# Designing a minibinder against YoeB

The target was a putative YoeB mRNA interferase from Leptotrichia trevisanii, and the binder was a 68-residue miniprotein.

Target sequence: MNINWNNKAWKEYVEWQSKDKKIVKKINEIIKDIQRNGNEGLNKSETLRHGLSGYWSRRITDRHRFIYKLTENEIVIIACANHYK

Starting binder: DNNGAFLSVEELRRIFREQVRYLTPEERAKAERVFNRIIARAKSEEEVQSKLLDLVLMLYDFLSAREQ

The target's site included the strand from I3 to N6, the helix beginning at N7, a loop spanning L48 to Y55, strand residues I67, V76 and I78, and the terminal H83 and Y84. All structures and binding outcomes here were computed, not measured.

Each variant was compared with the parent sequence, the best design up to that point. Changed positions are always the binder's, and the residues they touch are the target's.

## Variant 1

The changes were L to R at position 7, L to S at 53 and L to G at 63. These leucines had rested on target Y55, K8 and I78, and H50, respectively. Predicted binding verdict: worsened. No reliable pose emerged, perhaps because so much nonpolar surface vanished at once.

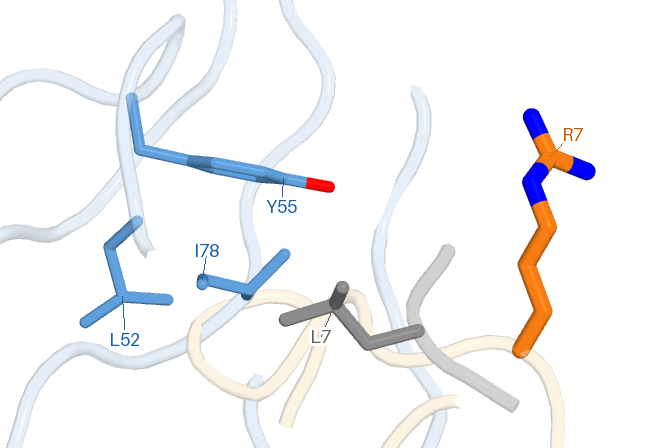
L to R at 7, overlaid on the parent pose near target L52, Y55 and I78, with the old side chain gray, the new orange and the target blue. These views use one predicted model apiece and draw its polar contacts as dashes; some don't hold up in repeat predictions, and the text doesn't count them.

## Variant 2

This variant changed L to V at position 7, Y to R at 60 and E to Q at 67. L7 had touched target Y55, Y60 had lain against L48, R49, H50 and L52, and E67 had bonded to R49 and H50. The predicted outcome was a loss of binding. The binder could not be placed confidently. Adding a positive charge near target R49 while removing its acidic partner was plausibly unfavorable.

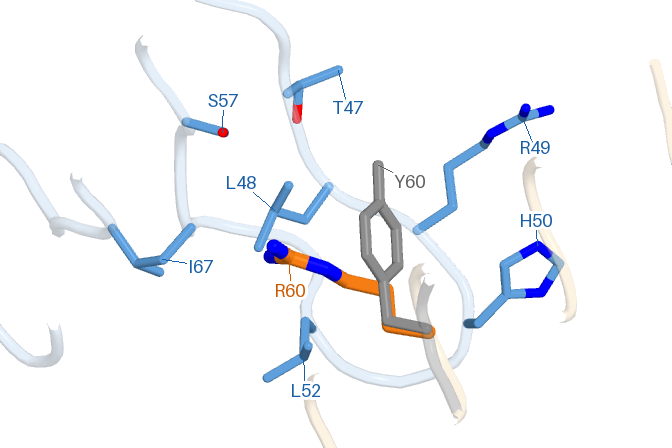
Y to R at 60, overlaid on the parent pose near target L48, R49, H50 and L52.

## Variant 3

Here L became M at position 7, V at 57 and Q at 63, where it had touched target Y55, I67 and H50, respectively. Once these changes were introduced, the modelled binder was neither tighter nor weaker. Each replacement kept its partner, suggesting some tolerance at these positions.

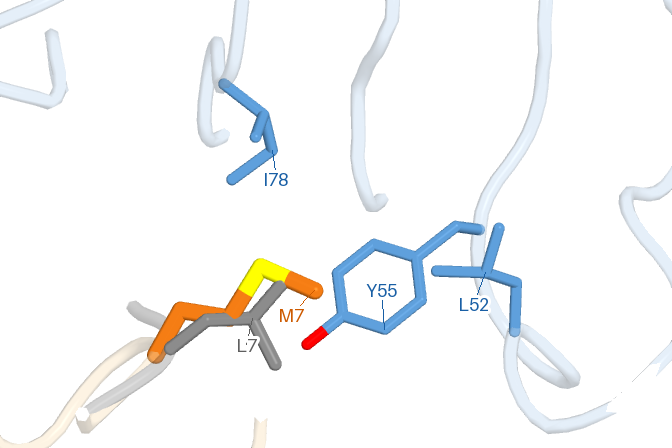
L to M at 7, with target L52, Y55 and I78.

## Variant 4

The changes were L to I at position 63, S to T at 64 and R to A at 66. L63 had leaned on target H50, S64 had grazed it, and R66 had no lasting partner. Predicted binding strength seemed higher than for the parent sequence, and all three changes were carried forward.

I63 stayed on target H50, and T64 brushed R49 and H50. Binder Y22 also reached H50, and Y60 hydrogen-bonded to the R49 backbone, although Q19 lost its bond to H50. A better fit around this loop may explain the gain.

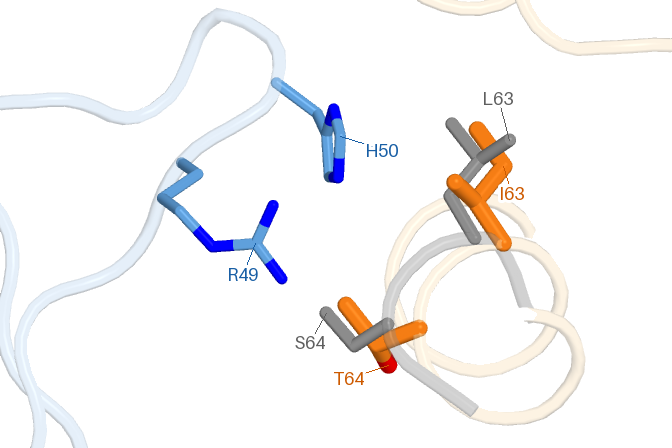
L to I at 63 and S to T at 64, with target R49 and H50.

## Variant 5

This variant changed A to L at position 5, D to E at 54 and E to V at 67. A5 had touched target V76, D54 had formed a salt bridge with K8 near the like-charged E12, and E67 had bonded to R49 and H50. The predictions suggested that this binder may well bind far less avidly. It had no dependable pose. Valine could not replace the salt bridge, and the longer acid may have fitted poorly.

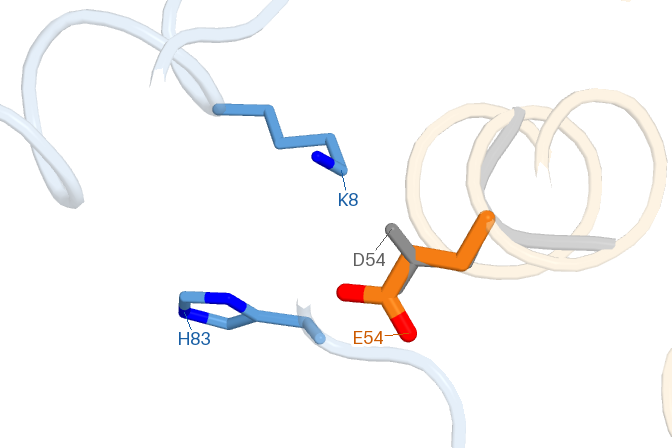
D to E at 54, overlaid on the parent pose near target K8 and H83.

## Variant 6

Next came A to S at position 5, E to L at 46 and D to W at 54. The old residues had touched target V76, hydrogen-bonded to N7 and paired with K8, respectively. In the predictions, the variant performed far worse than the parent sequence. Its placement was uncertain, possibly because two acids facing the target's lysine-bearing helix were gone.

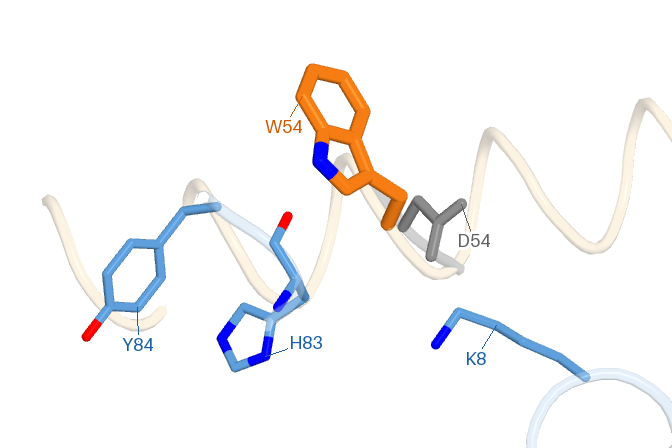
D to W at 54, with target K8, H83 and Y84.

## Variant 7

The changes were A to S at position 5, I to Y at 15 and I to L at 63. A5 had touched target V76, I15 had covered G51 and L52, and I63 had met H50. Predicted binding verdict: worsened. S5 lost its contact, while L63 kept H50 and Y15 added a hydrogen bond to the G51 backbone. The contacts did not clearly explain the decline.

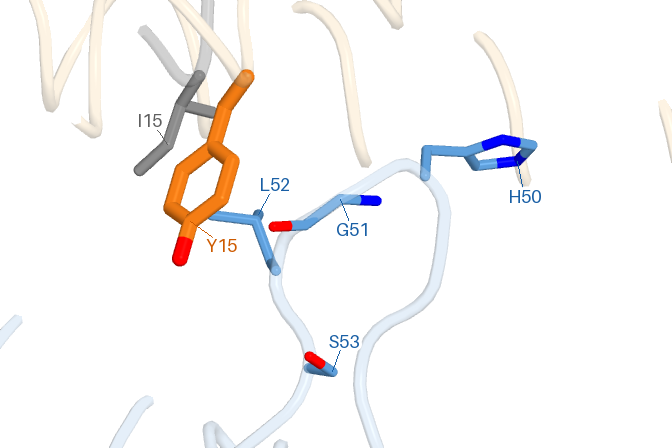
I to Y at 15, with target H50, G51, L52 and S53.

## Variant 8

This variant changed D to S at position 1, F to Y at 6 and Y to N at 60. D1 had no steady partner, F6 had touched target N6, and Y60 had spread across L48, R49, H50 and L52. The predicted outcome was a large gain in binding, and this became the parent sequence.

S1 remained free. Y6 made a backbone hydrogen bond to target N6 and lay against K69 and V76. N60 kept L48, L52 and the bond to the R49 backbone, so an aromatic ring was evidently unnecessary there. Binder E46 gained a salt bridge with target K11. The added polar bonds may have helped, but no single change could be credited.

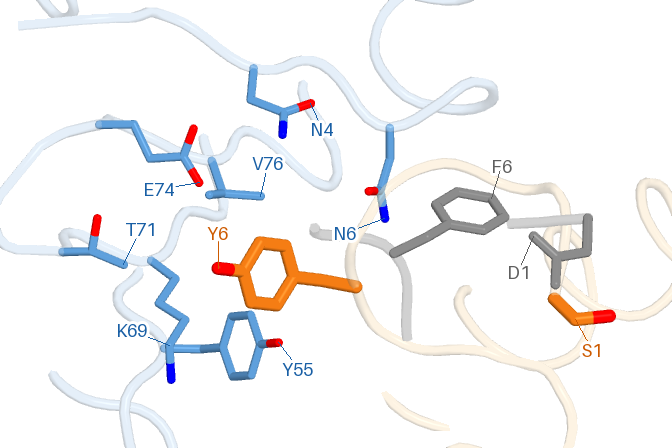
F to Y at 6 and D to S at 1, with target N4, N6, K69 and V76.

## Variant 9

The changes were Q to L at position 49, S to E at 50 and L to T at 57. Q49 had grazed target N6, S50 had touched K8, and L57 had rested on I67. With these introduced, the modelled binder became much weaker. The pose shifted: L49 had no partner, E50 reached K8 and H83, and T57 stayed on I67. Binder Q19 and N60 both lost contacts with the target's H50 loop, which may have been the cost.

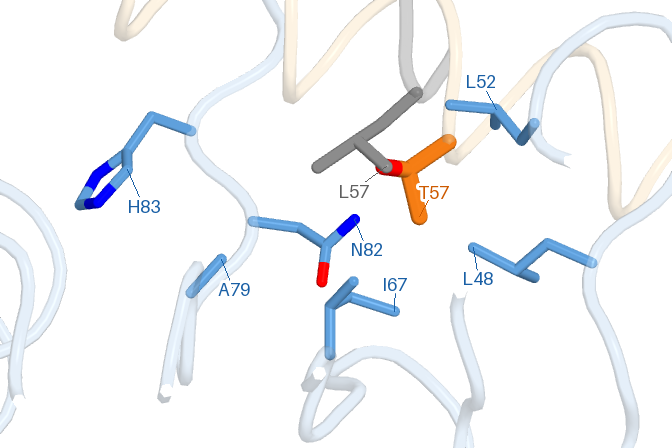
L to T at 57, with target L48, L52, I67 and A79.

## Variant 10

This variant changed Y to F at position 6, L to E at 7 and D to E at 61. Y6 had engaged target N6, K69 and V76, L7 had touched L52 and Y55, and D61 had hydrogen-bonded to Y84. Predicted binding strength seemed far lower than for the parent sequence. E7 and E61 formed salt bridges with target K69 and R65, but F6 lacked the backbone bond to N6. The new ion pairs apparently could not offset that loss and the lost packing on L52.

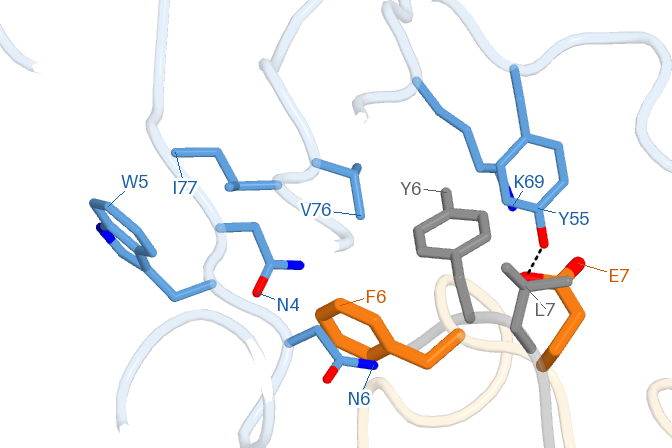
Y to F at 6 and L to E at 7, with target N6, Y55, K69 and V76.

## Variant 11

The changes were N to V at position 3, V to A at 56 and M to Y at 58. N3 had no stable contact, V56 had touched target L52, and M58 had touched Y84. By prediction, this binder may well bind more avidly, and it became the parent sequence.

V3 settled against target N7 and W10, A56 only brushed L52, and Y58 stayed on Y84. Binder N2 and G4 gained backbone hydrogen bonds with target W5, pairing the two strands. Valine favors strands and may have encouraged this, although it was not tested alone.

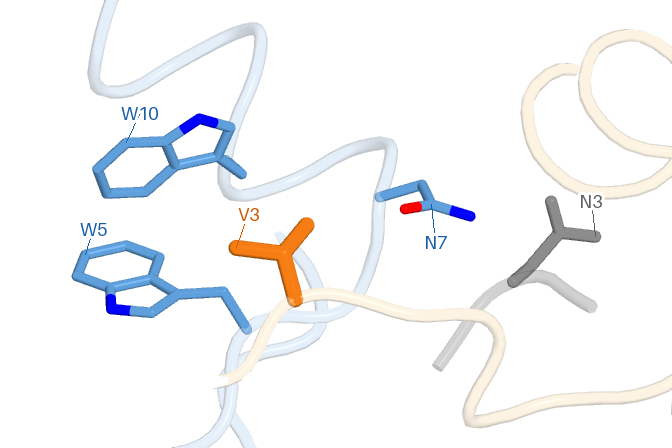
N to V at 3, with the old binder overlaid on the new pose near target W5, N7 and W10.

## Variant 12

Next came A to G at position 5, Y to M at 6 and L to F at 53. A5 had grazed target N6 and N7, Y6 had engaged N4, W5, N6 and V76, and L53 had touched K8 and I78. The variant was predicted to perform worse than the parent sequence. G5 made only glancing contacts, M6 moved to K8, and F53 met Y55, I67 and I78. Binder N2 lost its bonds, suggesting a loosened strand pairing.

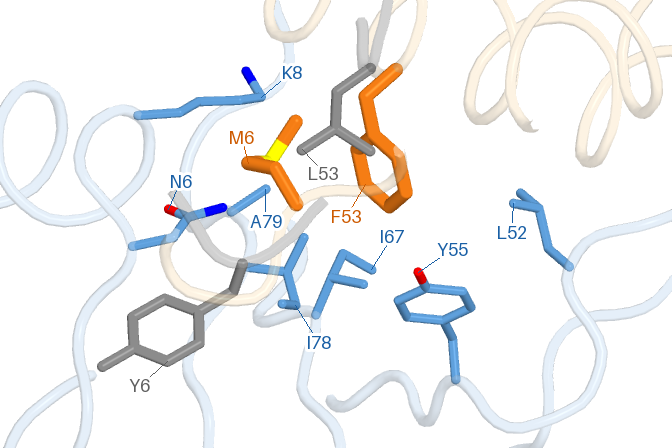
Y to M at 6 and L to F at 53, with target N6, K8, Y55, I67 and I78.

## Variant 13

The changes were G to V at position 4, L to P at 7 and L to F at 53. G4 had paired with the backbone of target W5 and N7, L7 had touched Y55 and I78, and L53 had touched K8 and I78. Predicted binding verdict: greatly worsened. P7 kept Y55 and F53 found broad nonpolar contact, but binder V4 and N2 made no strand bonds. That lost pairing was a likely cause.

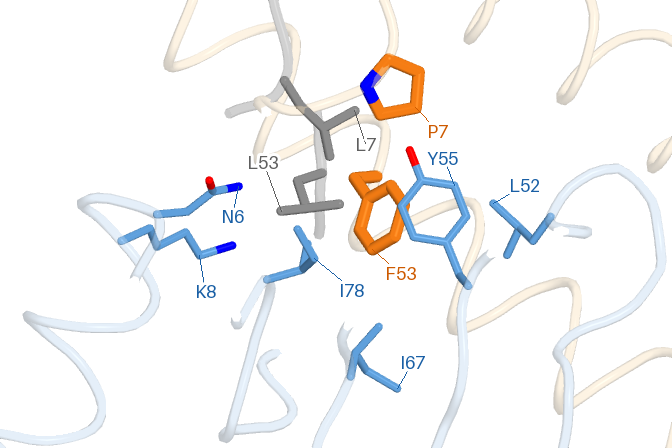
L to F at 53 and L to P at 7, with target L52, Y55, I67 and I78.

## Variant 14

This variant changed G to A at position 4, E to M at 46 and L to V at 57. G4 had paired with the target strand, E46 had engaged N7 and K11, and L57 had touched I67. The predicted outcome was a large loss of binding. A4 lost contact, M46 kept only N7, and V57 stayed on I67. Because V57 had been tolerated in variant 3, the broken pairing and missing K11 salt bridge were likelier explanations.

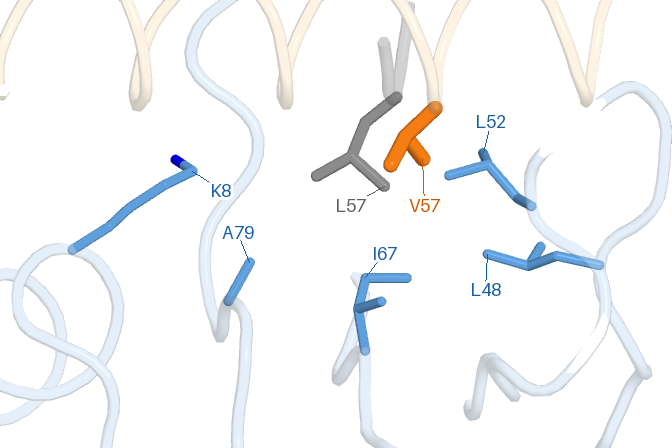
L to V at 57, with target L48, L52, I67 and A79.

## Variant 15

The changes were S to D at position 1, G to V at 4 and Q to S at 19. S1 had grazed target W5, G4 had bonded to W5 and N7, and Q19 had bonded to the H50 backbone. Once these were introduced, the modelled binder became much weaker. D1 reached W10, and S19 merely brushed G51. V4 kept the W5 bond but not the N7 bond, and binder Y6 lost its hydrogen bonds, so a side chain at 4 may have distorted the strand.

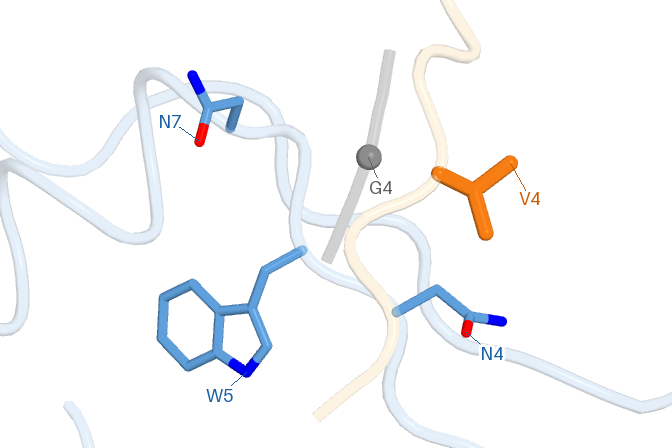
G to V at 4, with target N4, W5 and N7.

## Variant 16

This variant changed D to M at position 54, L to E at 57 and N to Q at 60. D54 had engaged target K8, H83 and Y84, L57 had touched I67, and N60 had met L48, R49 and L52. Predicted binding strength seemed far below that of the parent sequence. No trustworthy pose was found. Removing a salt bridge and placing a charge against I67 probably both hurt.

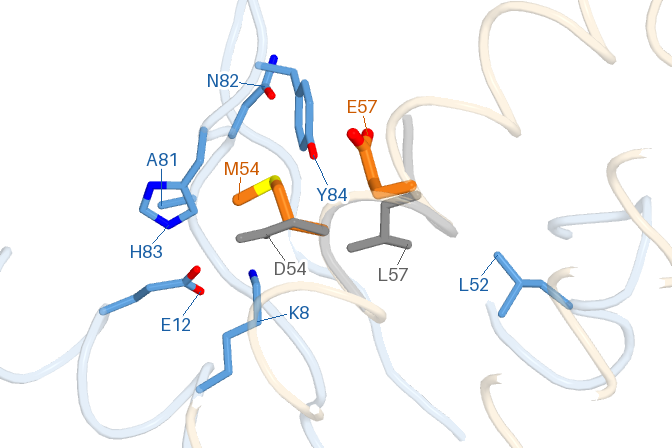
D to M at 54 and L to E at 57, overlaid on the parent pose near target K8, L52, H83 and Y84.

## Variant 17

The changes were S to V at position 1, V to F at 3 and A to Y at 56. S1 and A56 had grazed target W5 and L52, respectively, and V3 had touched N7 and W10. The predictions indicated that this binder may well bind far less avidly. V1 made little contact, F3 lay on W5 and W10, and Y56 engaged L52 and the R49 backbone. Binder Y6 and Q19 each lost a hydrogen bond, perhaps because the added bulk displaced them.

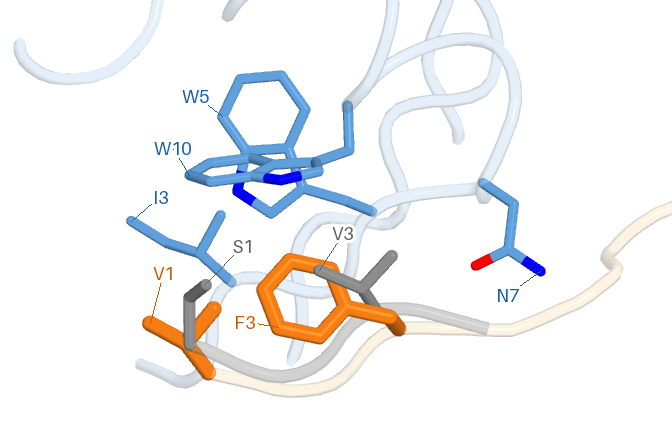
V to F at 3 and S to V at 1, with target I3, W5, N7 and W10.

## Variant 18

Here the changes were Q to D at position 19, Y to L at 22 and L to F at 53. Q19 and Y22 had engaged target H50, and L53 had touched K8 and I78. In the predictions, the variant performed on par with the parent sequence, which was retained. D19 bonded to the G51 backbone, L22 kept H50, and F53 added I67 and A79. This suggested that F53 was not the main problem in variants 12 and 13.

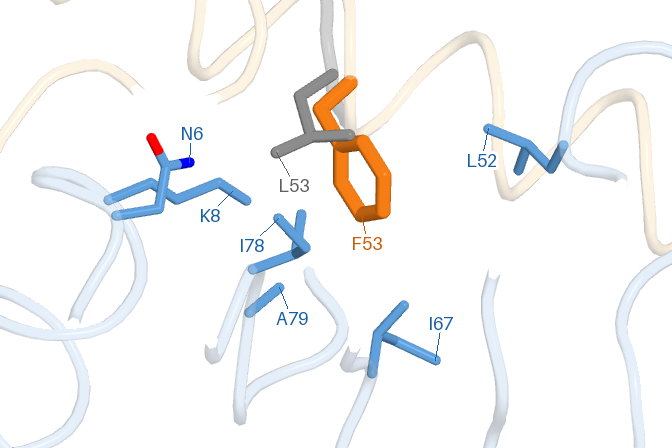
L to F at 53, with target K8, I67, I78 and A79.

## Variant 19

The changes were N to T at position 2, G to Q at 4 and S to E at 50. N2 had bonded to target N4 and W5, G4 to W5 and N7, and S50 had touched K8. Predicted binding verdict: greatly worsened. T2 only skimmed N4 and E74, and Q4 lost contact. E50 gained a salt bridge with K11, apparently too little to replace the strand pairing.

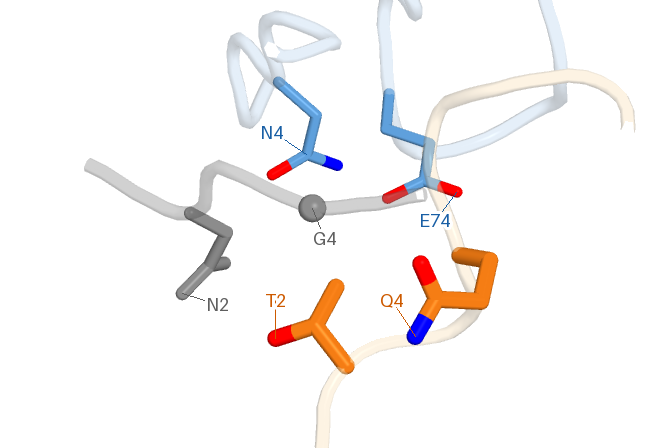
N to T at 2 and G to Q at 4, with the old binder overlaid on the new pose near target N4 and E74.

## What the target wants

The best design was variant 11, which also carried the changes from variants 4 and 8. It had a confidently modelled interface and was predicted to bind far better than the start.

Final binder: SNVGAYLSVEELRRIFREQVRYLTPEERAKAERVFNRIIARAKSEEEVQSKLLDLALYLNDFITAAEQ

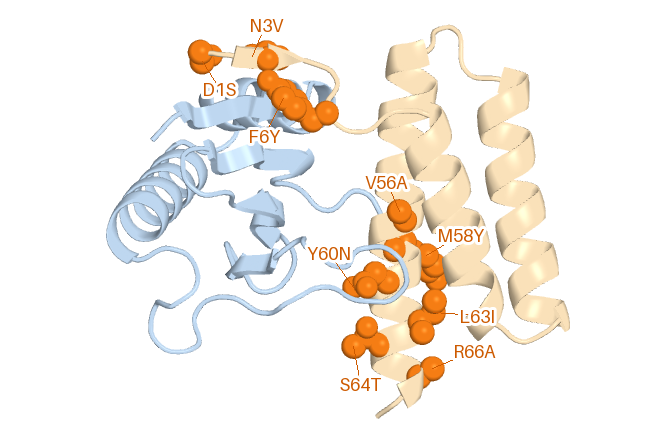
The final complex, with the target pale blue, the binder pale orange and side chains differing from the start as orange spheres.

The predictions favored a binder strand paired with target W5 and N7, using N2, a compact nonpolar V3 against W10, and G4, followed by Y6 against target N4 to N6 and V76. Every variant that replaced G4 fared far worse, though always alongside other changes.

They also favored nonpolar side chains at binder positions 7, 15, 53 and 57, covering target Y55, L52, I78 and I67, with Y58 on Y84. Binder acids E46, D54 and E67 complemented target K11, K8 and R49. At the target's loop, binder Q19 and N60 supplied hydrogen bonds to the backbone, while Y22 and I63 rested on H50.

The predictions argued against a side chain at binder position 4, replacing D54, glutamate at 50, charges at 7 or 57, and added bulk at 3 and 56 together. New salt bridges did not rescue variants that disturbed the strand pairing or the contacts with the loop.